# Reshaping a minibinder against an AMP-dependent synthetase and ligase

The target was a protein annotated as an AMP-dependent synthetase and ligase, and the sequence used may represent a single domain of it. The binder was a helical miniprotein of 82 residues.

Target sequence: MKPIEIHREQPAQHEAMIQLYLDPTLDWFRGHFPVQPLLPGVAQIDWVMHYAQTLLAPGWSFSSIEMVKFQFPLQPGNTLLLKINWDEKKHLLTFRYDLDTHNGSEGQTASQGKIKLCR

Starting binder sequence: MKSPDEILAELFLNATKKYGKLASEFTEALGNLLYGGPVSEEEVDKIIERMKKKFPDDKEMKKKLKLFKKAYEKKEKEKKSQ

In silico complex, binder last:
């Protein structure tokens, strides 16, 4: 289950930036929660791994979550900017999801974290 | 009747809307607890104490902190039940 990708950039071999739209029909919103749909944390981690393994760290696998903060709720219709950095020497992905404010002003960070990979 | 996770989801949305970054420690704990991240009882109690000090005359914050503690306790009980 993937969001709608609006745009992607890879400004360096170890850096990716992806703009994502949370289509209200995403199955991740079903049952989480019926009264108040919120994007689960597992979906956020899954998308980081997908883009990291595709763009930054092919051949590397998930090992552990070293740190994660879920700071702001993500709702249907939100647009996100996902930034991922791969440090191969440390075996460490870092990521941050920001709400895309559209006007370029101060964006709200929704979540961030560090994922250890292994090969 | 709202489940602990529905209570936490409402708290997460309402606290971030009302307080923003001023209560980031609390909203982060709400998000982590909602999504199954580790939050110890010691961390919960320290966050509650700090938020009461930061917002001492805020009755709405006091209500949110009570619901936070209650939801935490319900989630811990569910982990221990058969």
């Amino acid at each position: 289950m993937k969001p709608i990708e609006i745009h992607r950039e890879q400004p360096a071999q170890h850096e990716a930036m992806i703009q994502l739209y949370l289509d209200p029909t995403l199955d991740w919103f079903r049952g989480h929660f019926p009264v108040q749909p919120l994007l689960p944390g597992v979906a956020q981690i899954d998308w980081v791994m997908h883009y990291a393994q595709t763009l930054l760290a092919p051949g590397w696998s998930f090992s552990s979550i070293e740190m994660v903060k879920f700071q702001f709720p993500l709702q249907p219709g939100n647009t996100l900017l996902l930034k991922i950095n791969w440090d191969e020497k440390k075996h460490l992905l870092t990521f941050r999801y920001d709400l895309d404010t559209h006007n370029g002003s101060e964006g709200q960070t929704a979540s961030q974290g560090k994922i250890k990979l292994c090969r | 009747m709202k489940s602990p996770d529905e209570i936490l989801a409402e708290l997460f949305l309402n606290a971030t809307k009302k307080y923003g970054k001023l209560a980031s420690e609390f909203t982060e704990a709400l998000g982590n607890l909602l999504y199954g991240g580790p939050v110890s009882e010691e961390e919960v109690d320290k966050i509650i104490e700090r938020m009461k000090k930061k917002f001492p005359d805020d009755k709405e914050m006091k209500k949110k902190l009570k619901l936070f503690k209650k939801a935490y306790e319900k989630k811990e009980k569910e982990k221990k039940s058969q």

The site on the target had two main parts. One was a loop stretch from H32 to P40, followed by the helical residues G41 and Q44. The other was a strand carrying V68, K69 and F70, which continued into a loop containing Q71, F72, P73 and Q75.

Nothing was measured in the laboratory, and all structures and binding effects were computed. Each mutant was made from the working design, meaning the best sequence up to that point, and compared with it. The starting binder could not be placed reliably on the target.

## 1. F12→W and E78→I

The predicted consequence of F12→W with E78→I was greatly strengthened binding. The binder now took up a defined position, with W12 on helix 1 lying against target L38, F70, Q71, F72 and P73. Binder I78, on helix 4, made no consistent contact with the target. The broad tryptophan ring, which reached both parts of the site, was the likelier cause, although this mutant did not separate the substitutions. Both entered the working design.

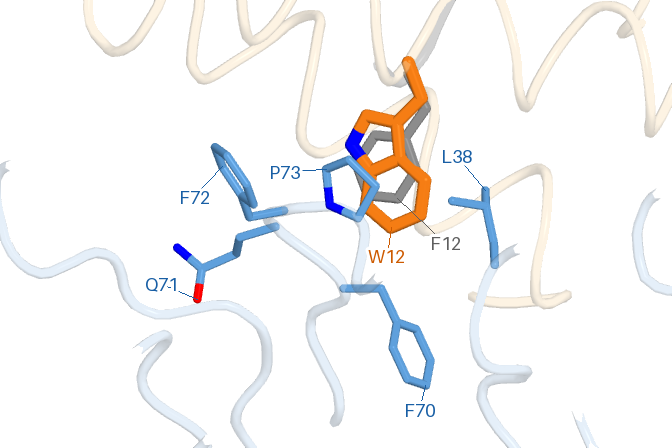
Binder F12→W, with the old side chain in gray, the new one in orange, and target L38, F70, Q71, F72 and P73 in blue. Here and below, any dashes link polar atoms that lie close in one sampled model; some don't hold up in repeat predictions, and the text doesn't count them.

## 2. G31→I and Y35→Q

Versus the working design, the mutant with G31→I and Y35→Q was predicted to be much the weaker binder. On helix 2, Y35 had rested against target H32, P40, G41 and F70 and hydrogen-bonded to the backbone of L39. Binder Q35 kept target F70 and made backbone bonds with G41 and L74. Binder G31 had only grazed target F70, whereas I31 met F72 and P73.

The whole binder shifted. Its N32 gained a backbone bond with target F70 and its P38 reached target V68, but its E6 left target F33 and its W12 left target F70 and F72. The new contacts apparently could not repay those losses, and the pair was discarded.

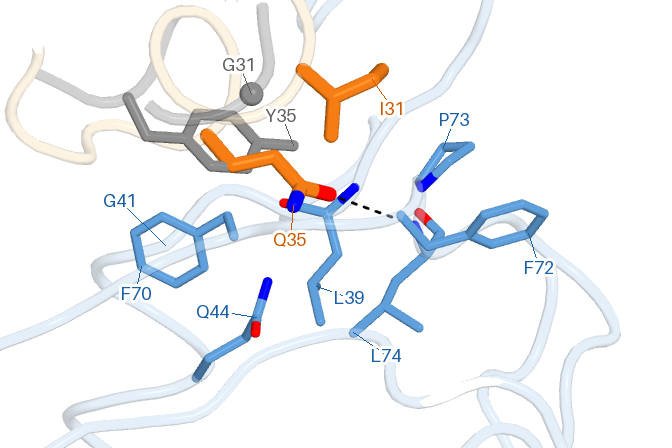
Binder Y35→Q and G31→I, shown with target L39, G41, F70, F72, P73 and L74.

## 3. L13→S

The computed outcome of L13→S for engagement of the target was essentially no change. L13, on helix 1, had touched target Q36, L38, P73 and Q75. Serine stayed against Q36 and hydrogen-bonded to both glutamines, so polar bonds plausibly made up for lost nonpolar contact. The working design kept leucine.

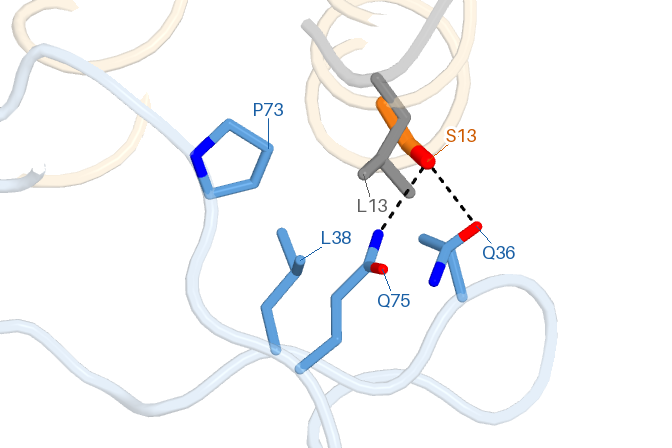
Binder L13→S beside target Q36, L38, P73 and Q75.

## 4. T16→S and Y35→F

With T16→S and Y35→F included, the binder was expected to underperform the working design. On helix 1, S16 met target F72 and P73 just as threonine had. Binder F35 retained target P40, G41 and F70, but lost H32 and, having no hydroxyl, the bond to the L39 backbone. That missing bond was a reasonable explanation, though a cost from the smaller serine could not be excluded. Neither substitution was kept.

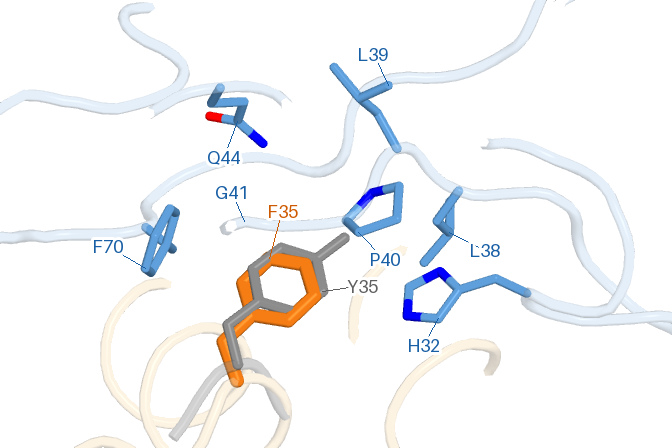
Binder Y35→F, shown with target H32, L39, P40, G41 and F70.

## 5. D5→S and W12→F

The modelled consequence of D5→S with W12→F was sharply weakened binding. Position 5, on helix 1, touched target F33 with either side chain. Binder F12 still reached target Q71, F72 and P73, but no longer L38 or F70, suggesting that the smaller ring could not span the site. The mutant was set aside.

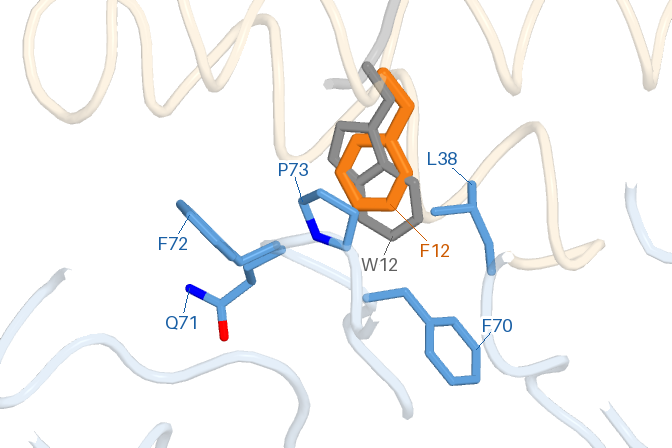
Binder W12→F among target L38, F70, Q71, F72 and P73.

## 6. K21→L and L34→F

Compared with the working design, the mutant carrying K21→L and L34→F was a far weaker binder by prediction. Both positions lay on helix 2, where K21 had made no lasting target contact and L34 had leaned on target F33. The mutant had no reliable placement, leaving no new contacts to interpret. Crowding by the rigid phenylalanine ring was only one possibility. Both substitutions were dropped.

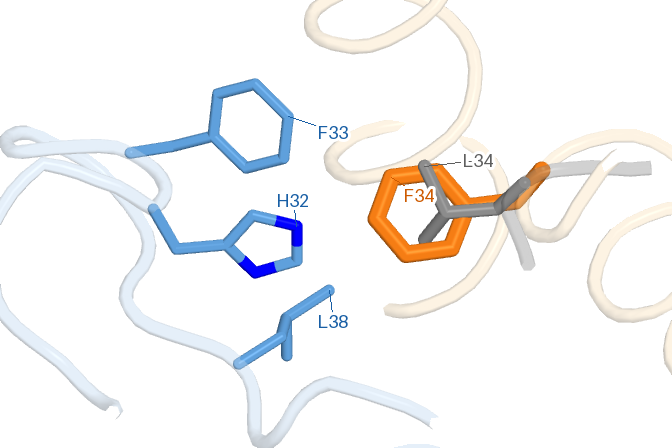
Binder L34→F, shown with target H32, F33 and L38.

## 7. L13→K and L34→Y

For engagement of the target, the predicted outcome of L13→K with L34→Y was a large loss. Binder L13 had contacted target Q36, L38, P73 and Q75, and binder L34 had contacted target F33, but this mutant could not be positioned with confidence. A second such result with an aromatic residue at 34 cast suspicion on that position, although the long, charged lysine could also have been responsible. The working design stood.

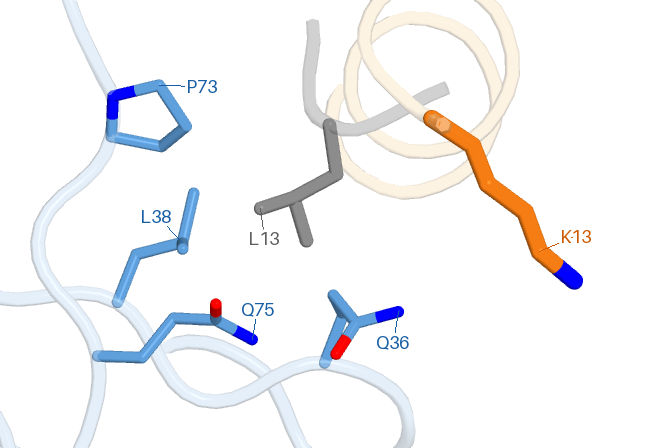
Binder L13→K, with the mutant laid onto the earlier design's pose beside target Q36, L38, P73 and Q75.

## 8. T27→S

As long as T27→S was included, the binder was expected to outbind the working design. T27, on helix 2, had only brushed target Q71, whereas serine hydrogen-bonded to its backbone. Both side chains carry a hydroxyl, and removing threonine's methyl group probably let that hydroxyl turn toward its partner. S27 was carried forward.

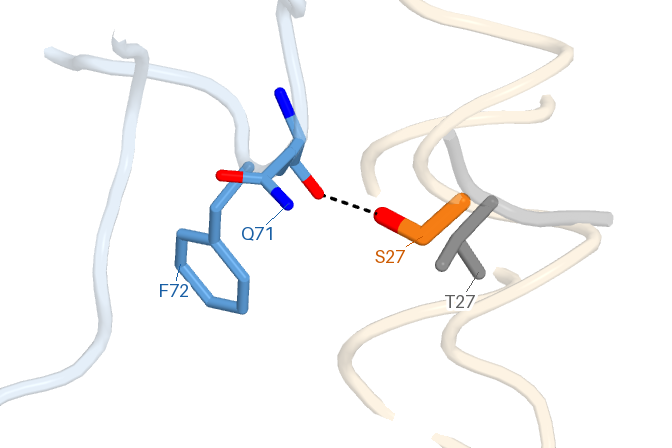
Binder T27→S next to target Q71 and F72.

## 9. W12→Y

W12→Y greatly weakened predicted binding. Tyrosine stayed against target Q71, F72 and P73 and added hydrogen bonds to the backbones of F70 and F72. However, it gave up tryptophan's packing against target L38 and F70, and binder S27 lost its bond to target Q71. Broad ring coverage seemed to matter more here than extra hydrogen bonds, and tryptophan stayed.

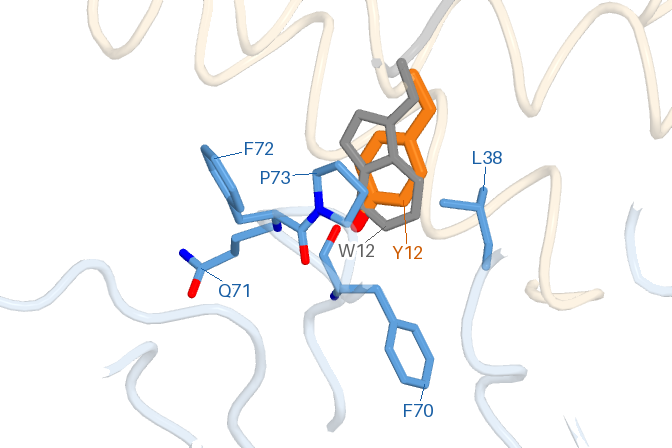
Binder W12→Y among target L38, F70, Q71, F72 and P73.

## 10. E28→D and N32→E

Versus the working design, the mutant with E28→D and N32→E was modelled as a much weaker binder. On helix 2, E28 had lain along target K69 and Q71 and hydrogen-bonded to Q71, while binder N32 had bonded to the backbone of target F70. Afterward, D28 only skimmed target F70 and Q71, E32 scarcely reached target F70, and binder W12 lost target L38.

Aspartate may have been too short, and glutamate lacks asparagine's ability to donate a side-chain hydrogen bond. Neither was adopted.

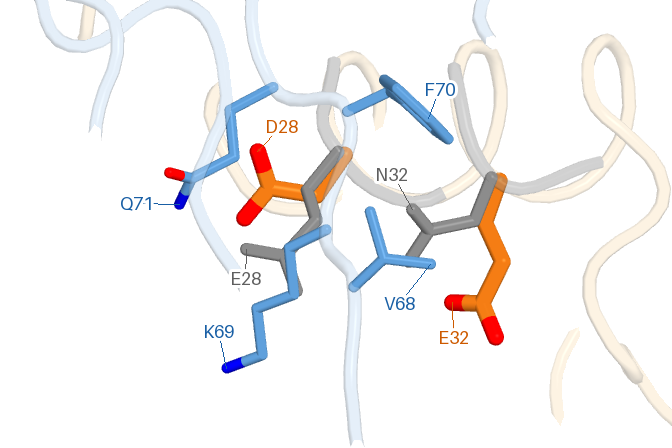
Binder E28→D and N32→E alongside target V68, K69, F70 and Q71.

## 11. A9→S

The outcome of A9→S for predicted engagement was little or no change. A9, on helix 1, had sat against target F33 and L38, and serine kept only F33. Its similarly small size probably made it tolerable, but the working design retained alanine.

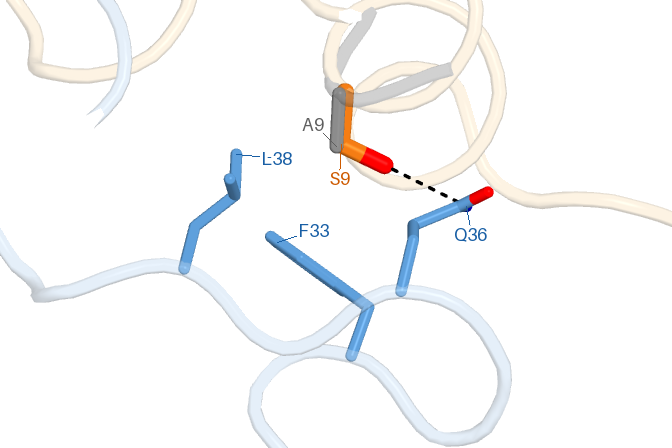
Binder A9→S, shown with target F33, Q36 and L38.

## 12. L13→Y

With L13→Y in place, the binder was expected to fall far short of the working design. Tyrosine kept target Q36 and Q75 but lost L38 and P73. Serine had shed those same contacts without evident harm, so the trouble here was plausibly the ring's bulk, or the lack of compensating hydrogen bonds. The substitution was rejected.

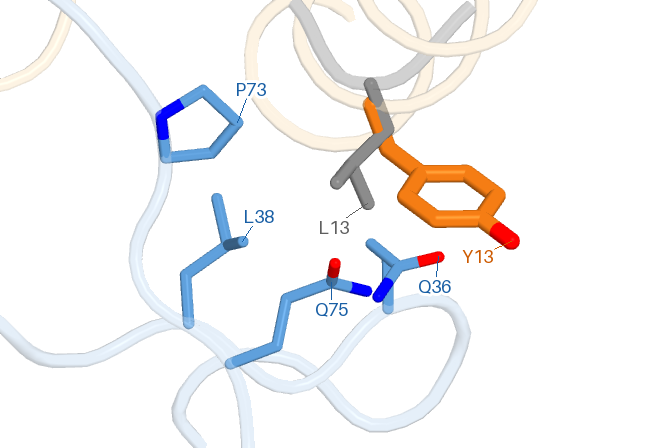
Binder L13→Y beside target Q36, L38, P73 and Q75.

## 13. E28→K and N32→Q

The computed consequence of E28→K with N32→Q was severely weakened binding. Binder K28 still touched target Q71, but lost the hydrogen bond to it and the contact with target K69, whose like charge may have repelled it. Binder Q32, one carbon longer than asparagine, lost the backbone bond and merely grazed target V68, K69 and F70. A new contact between binder E10 and target Q36 did not offset this, and the pair was discarded.

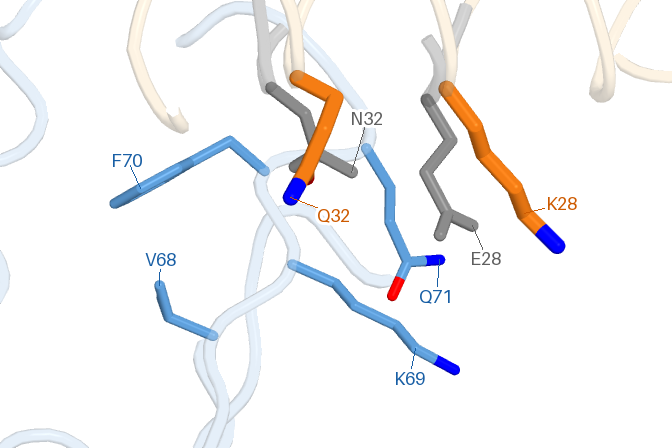
Binder E28→K and N32→Q alongside target V68, K69, F70 and Q71.

## 14. W12→F

Against the working design, the W12→F mutant was predicted to be by far the weaker binder. As in mutant 5, phenylalanine held target Q71, F72 and P73 while losing L38 and F70. The bond from binder S27 to target Q71 also disappeared. With no accompanying substitution, the loss could now be assigned to removing tryptophan, which therefore remained.

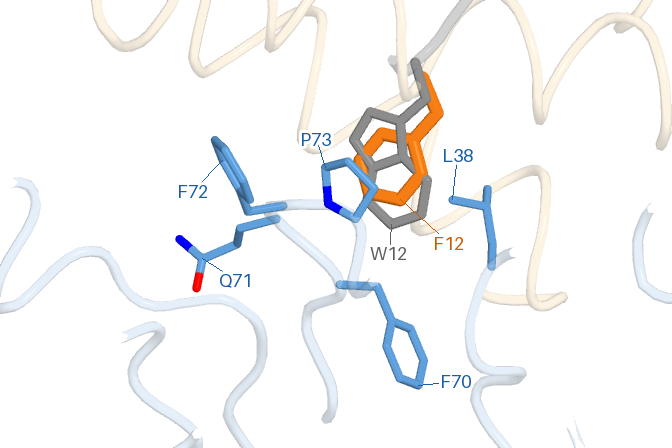
Binder W12→F, shown with target L38, F70, Q71, F72 and P73.

## 15. L13→V

The modelled outcome of L13→V for engagement of the target was an improvement. Valine gave up target L38 but kept Q36, P73 and Q75. Nearby, binder A9 gained target Q36 and binder E10 gained target V35, suggesting that the shorter side chain let helix 1 settle closer to the loop. V13 joined the working design.

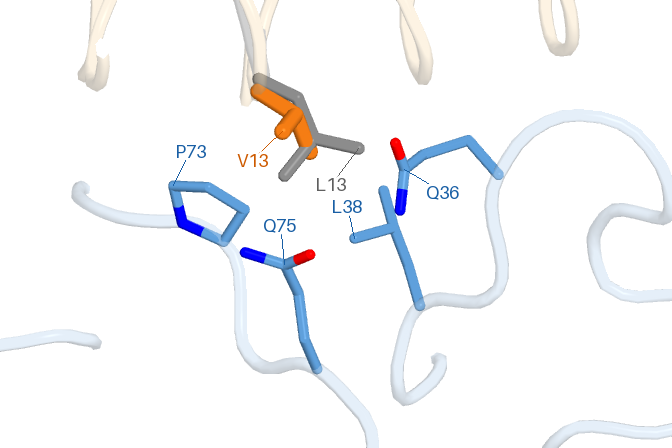
Binder L13→V beside target Q36, L38, P73 and Q75.

## 16. E6→Y

As long as it carried E6→Y, the binder was expected to underperform the working design. E6, on helix 1, had rested on target F33 and V35, while tyrosine met F33 and P34. An aromatic ring can stack well against proline, so this exchange did not clearly explain the loss. Glutamate was retained.

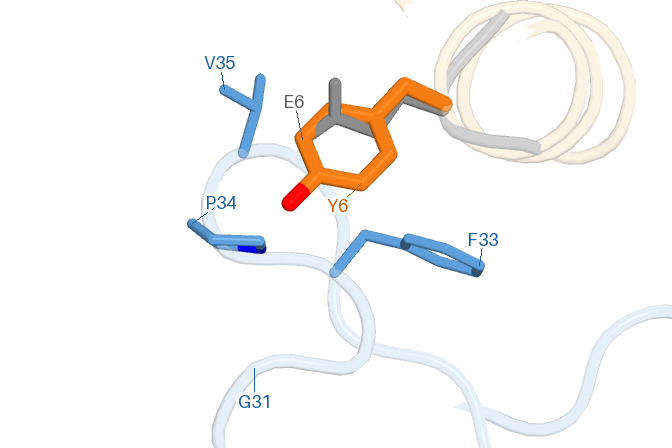
Binder E6→Y, shown with the target's G31, F33, P34 and V35.

## 17. T16→V and G37→A

The predicted consequence of T16→V with G37→A was strengthened binding. Binder V16 met target F72 and P73 as threonine had, but offered a methyl group in place of a hydroxyl, probably a better match for those nonpolar rings. In a binder loop, A37 lightly touched target V68 and F70, where glycine had made no consistent contact. Either substitution could have contributed, and both were kept.

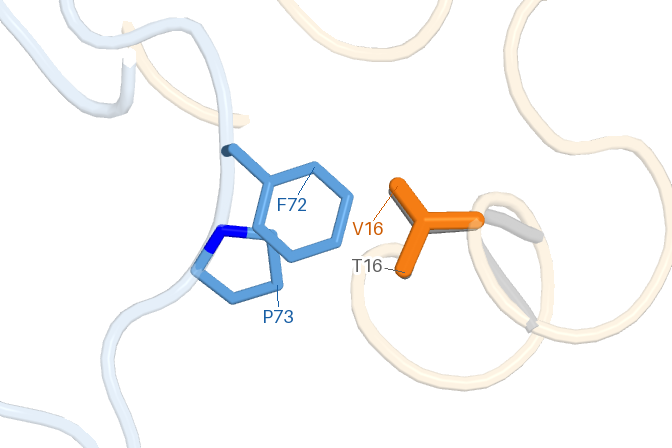
Binder T16→V next to target F72 and P73.

## 18. A9→L and E28→D

Versus the working design, the mutant with A9→L and E28→D was computed to be a much weaker binder. Binder A9 had nestled against target F33, Q36 and L38, and binder E28 had engaged target K69 and Q71. No dependable binding position emerged for the mutant. Leucine may have overfilled alanine's space, but D28 had also appeared in mutant 10, so the cause stayed unresolved. Neither was kept.

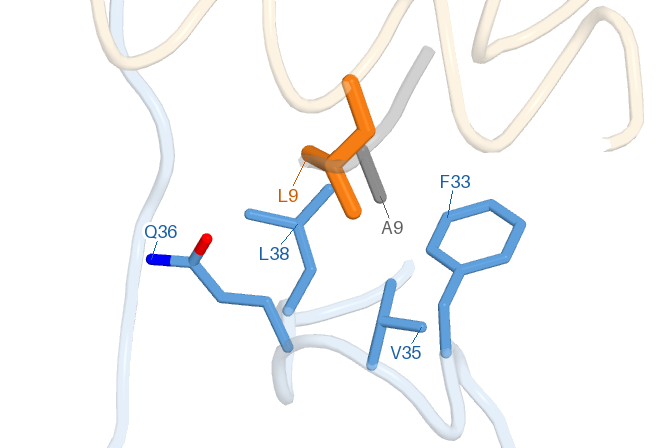
Binder A9→L, shown with target F33, V35, Q36 and L38.

## The final design

The best design overall was mutant 17, which carried F12→W, L13→V, T16→V, T27→S, G37→A and E78→I. It was predicted to bind far better than the starting binder, and its interface was modelled with confidence.

Final binder sequence: MKSPDEILAELWVNAVKKYGKLASEFSEALGNLLYGAPVSEEEVDKIIERMKKKFPDDKEMKKKLKLFKKAYEKKEKIKKSQ

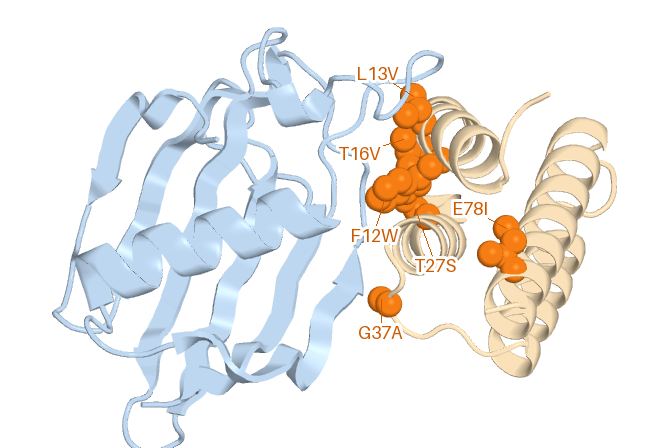
The whole final complex, with the target in pale blue, the binder in pale orange and the side chains that differ from the start as orange spheres.

## What this target wanted from a binder

On helix 1, the predictions most clearly favored tryptophan at position 12, bridging target L38 and the stretch from F70 to P73. Around it they favored compact side chains: alanine or serine at 9, valine at 13 and, with less certainty, valine at 16 against target F72 and P73. Binder D5, E6 and E10 covered target F33 and V35, with glutamate preferred over tyrosine at 6.

On helix 2, the predictions favored hydrogen bonds to the target backbone, from S27 to target Q71, N32 to target F70 and Y35 to target L39. Binder E28 also bonded to target Q71, and binder L34 rested on target F33. Of these positions, only 27 was tested alone.

The clearest things to avoid were a smaller ring at binder position 12 and tyrosine at 13. Paired substitutions also cautioned against bulk at 9 or 31, aromatic rings at 34, altered length or charge at 28 and 32, and replacing the tyrosine at 35.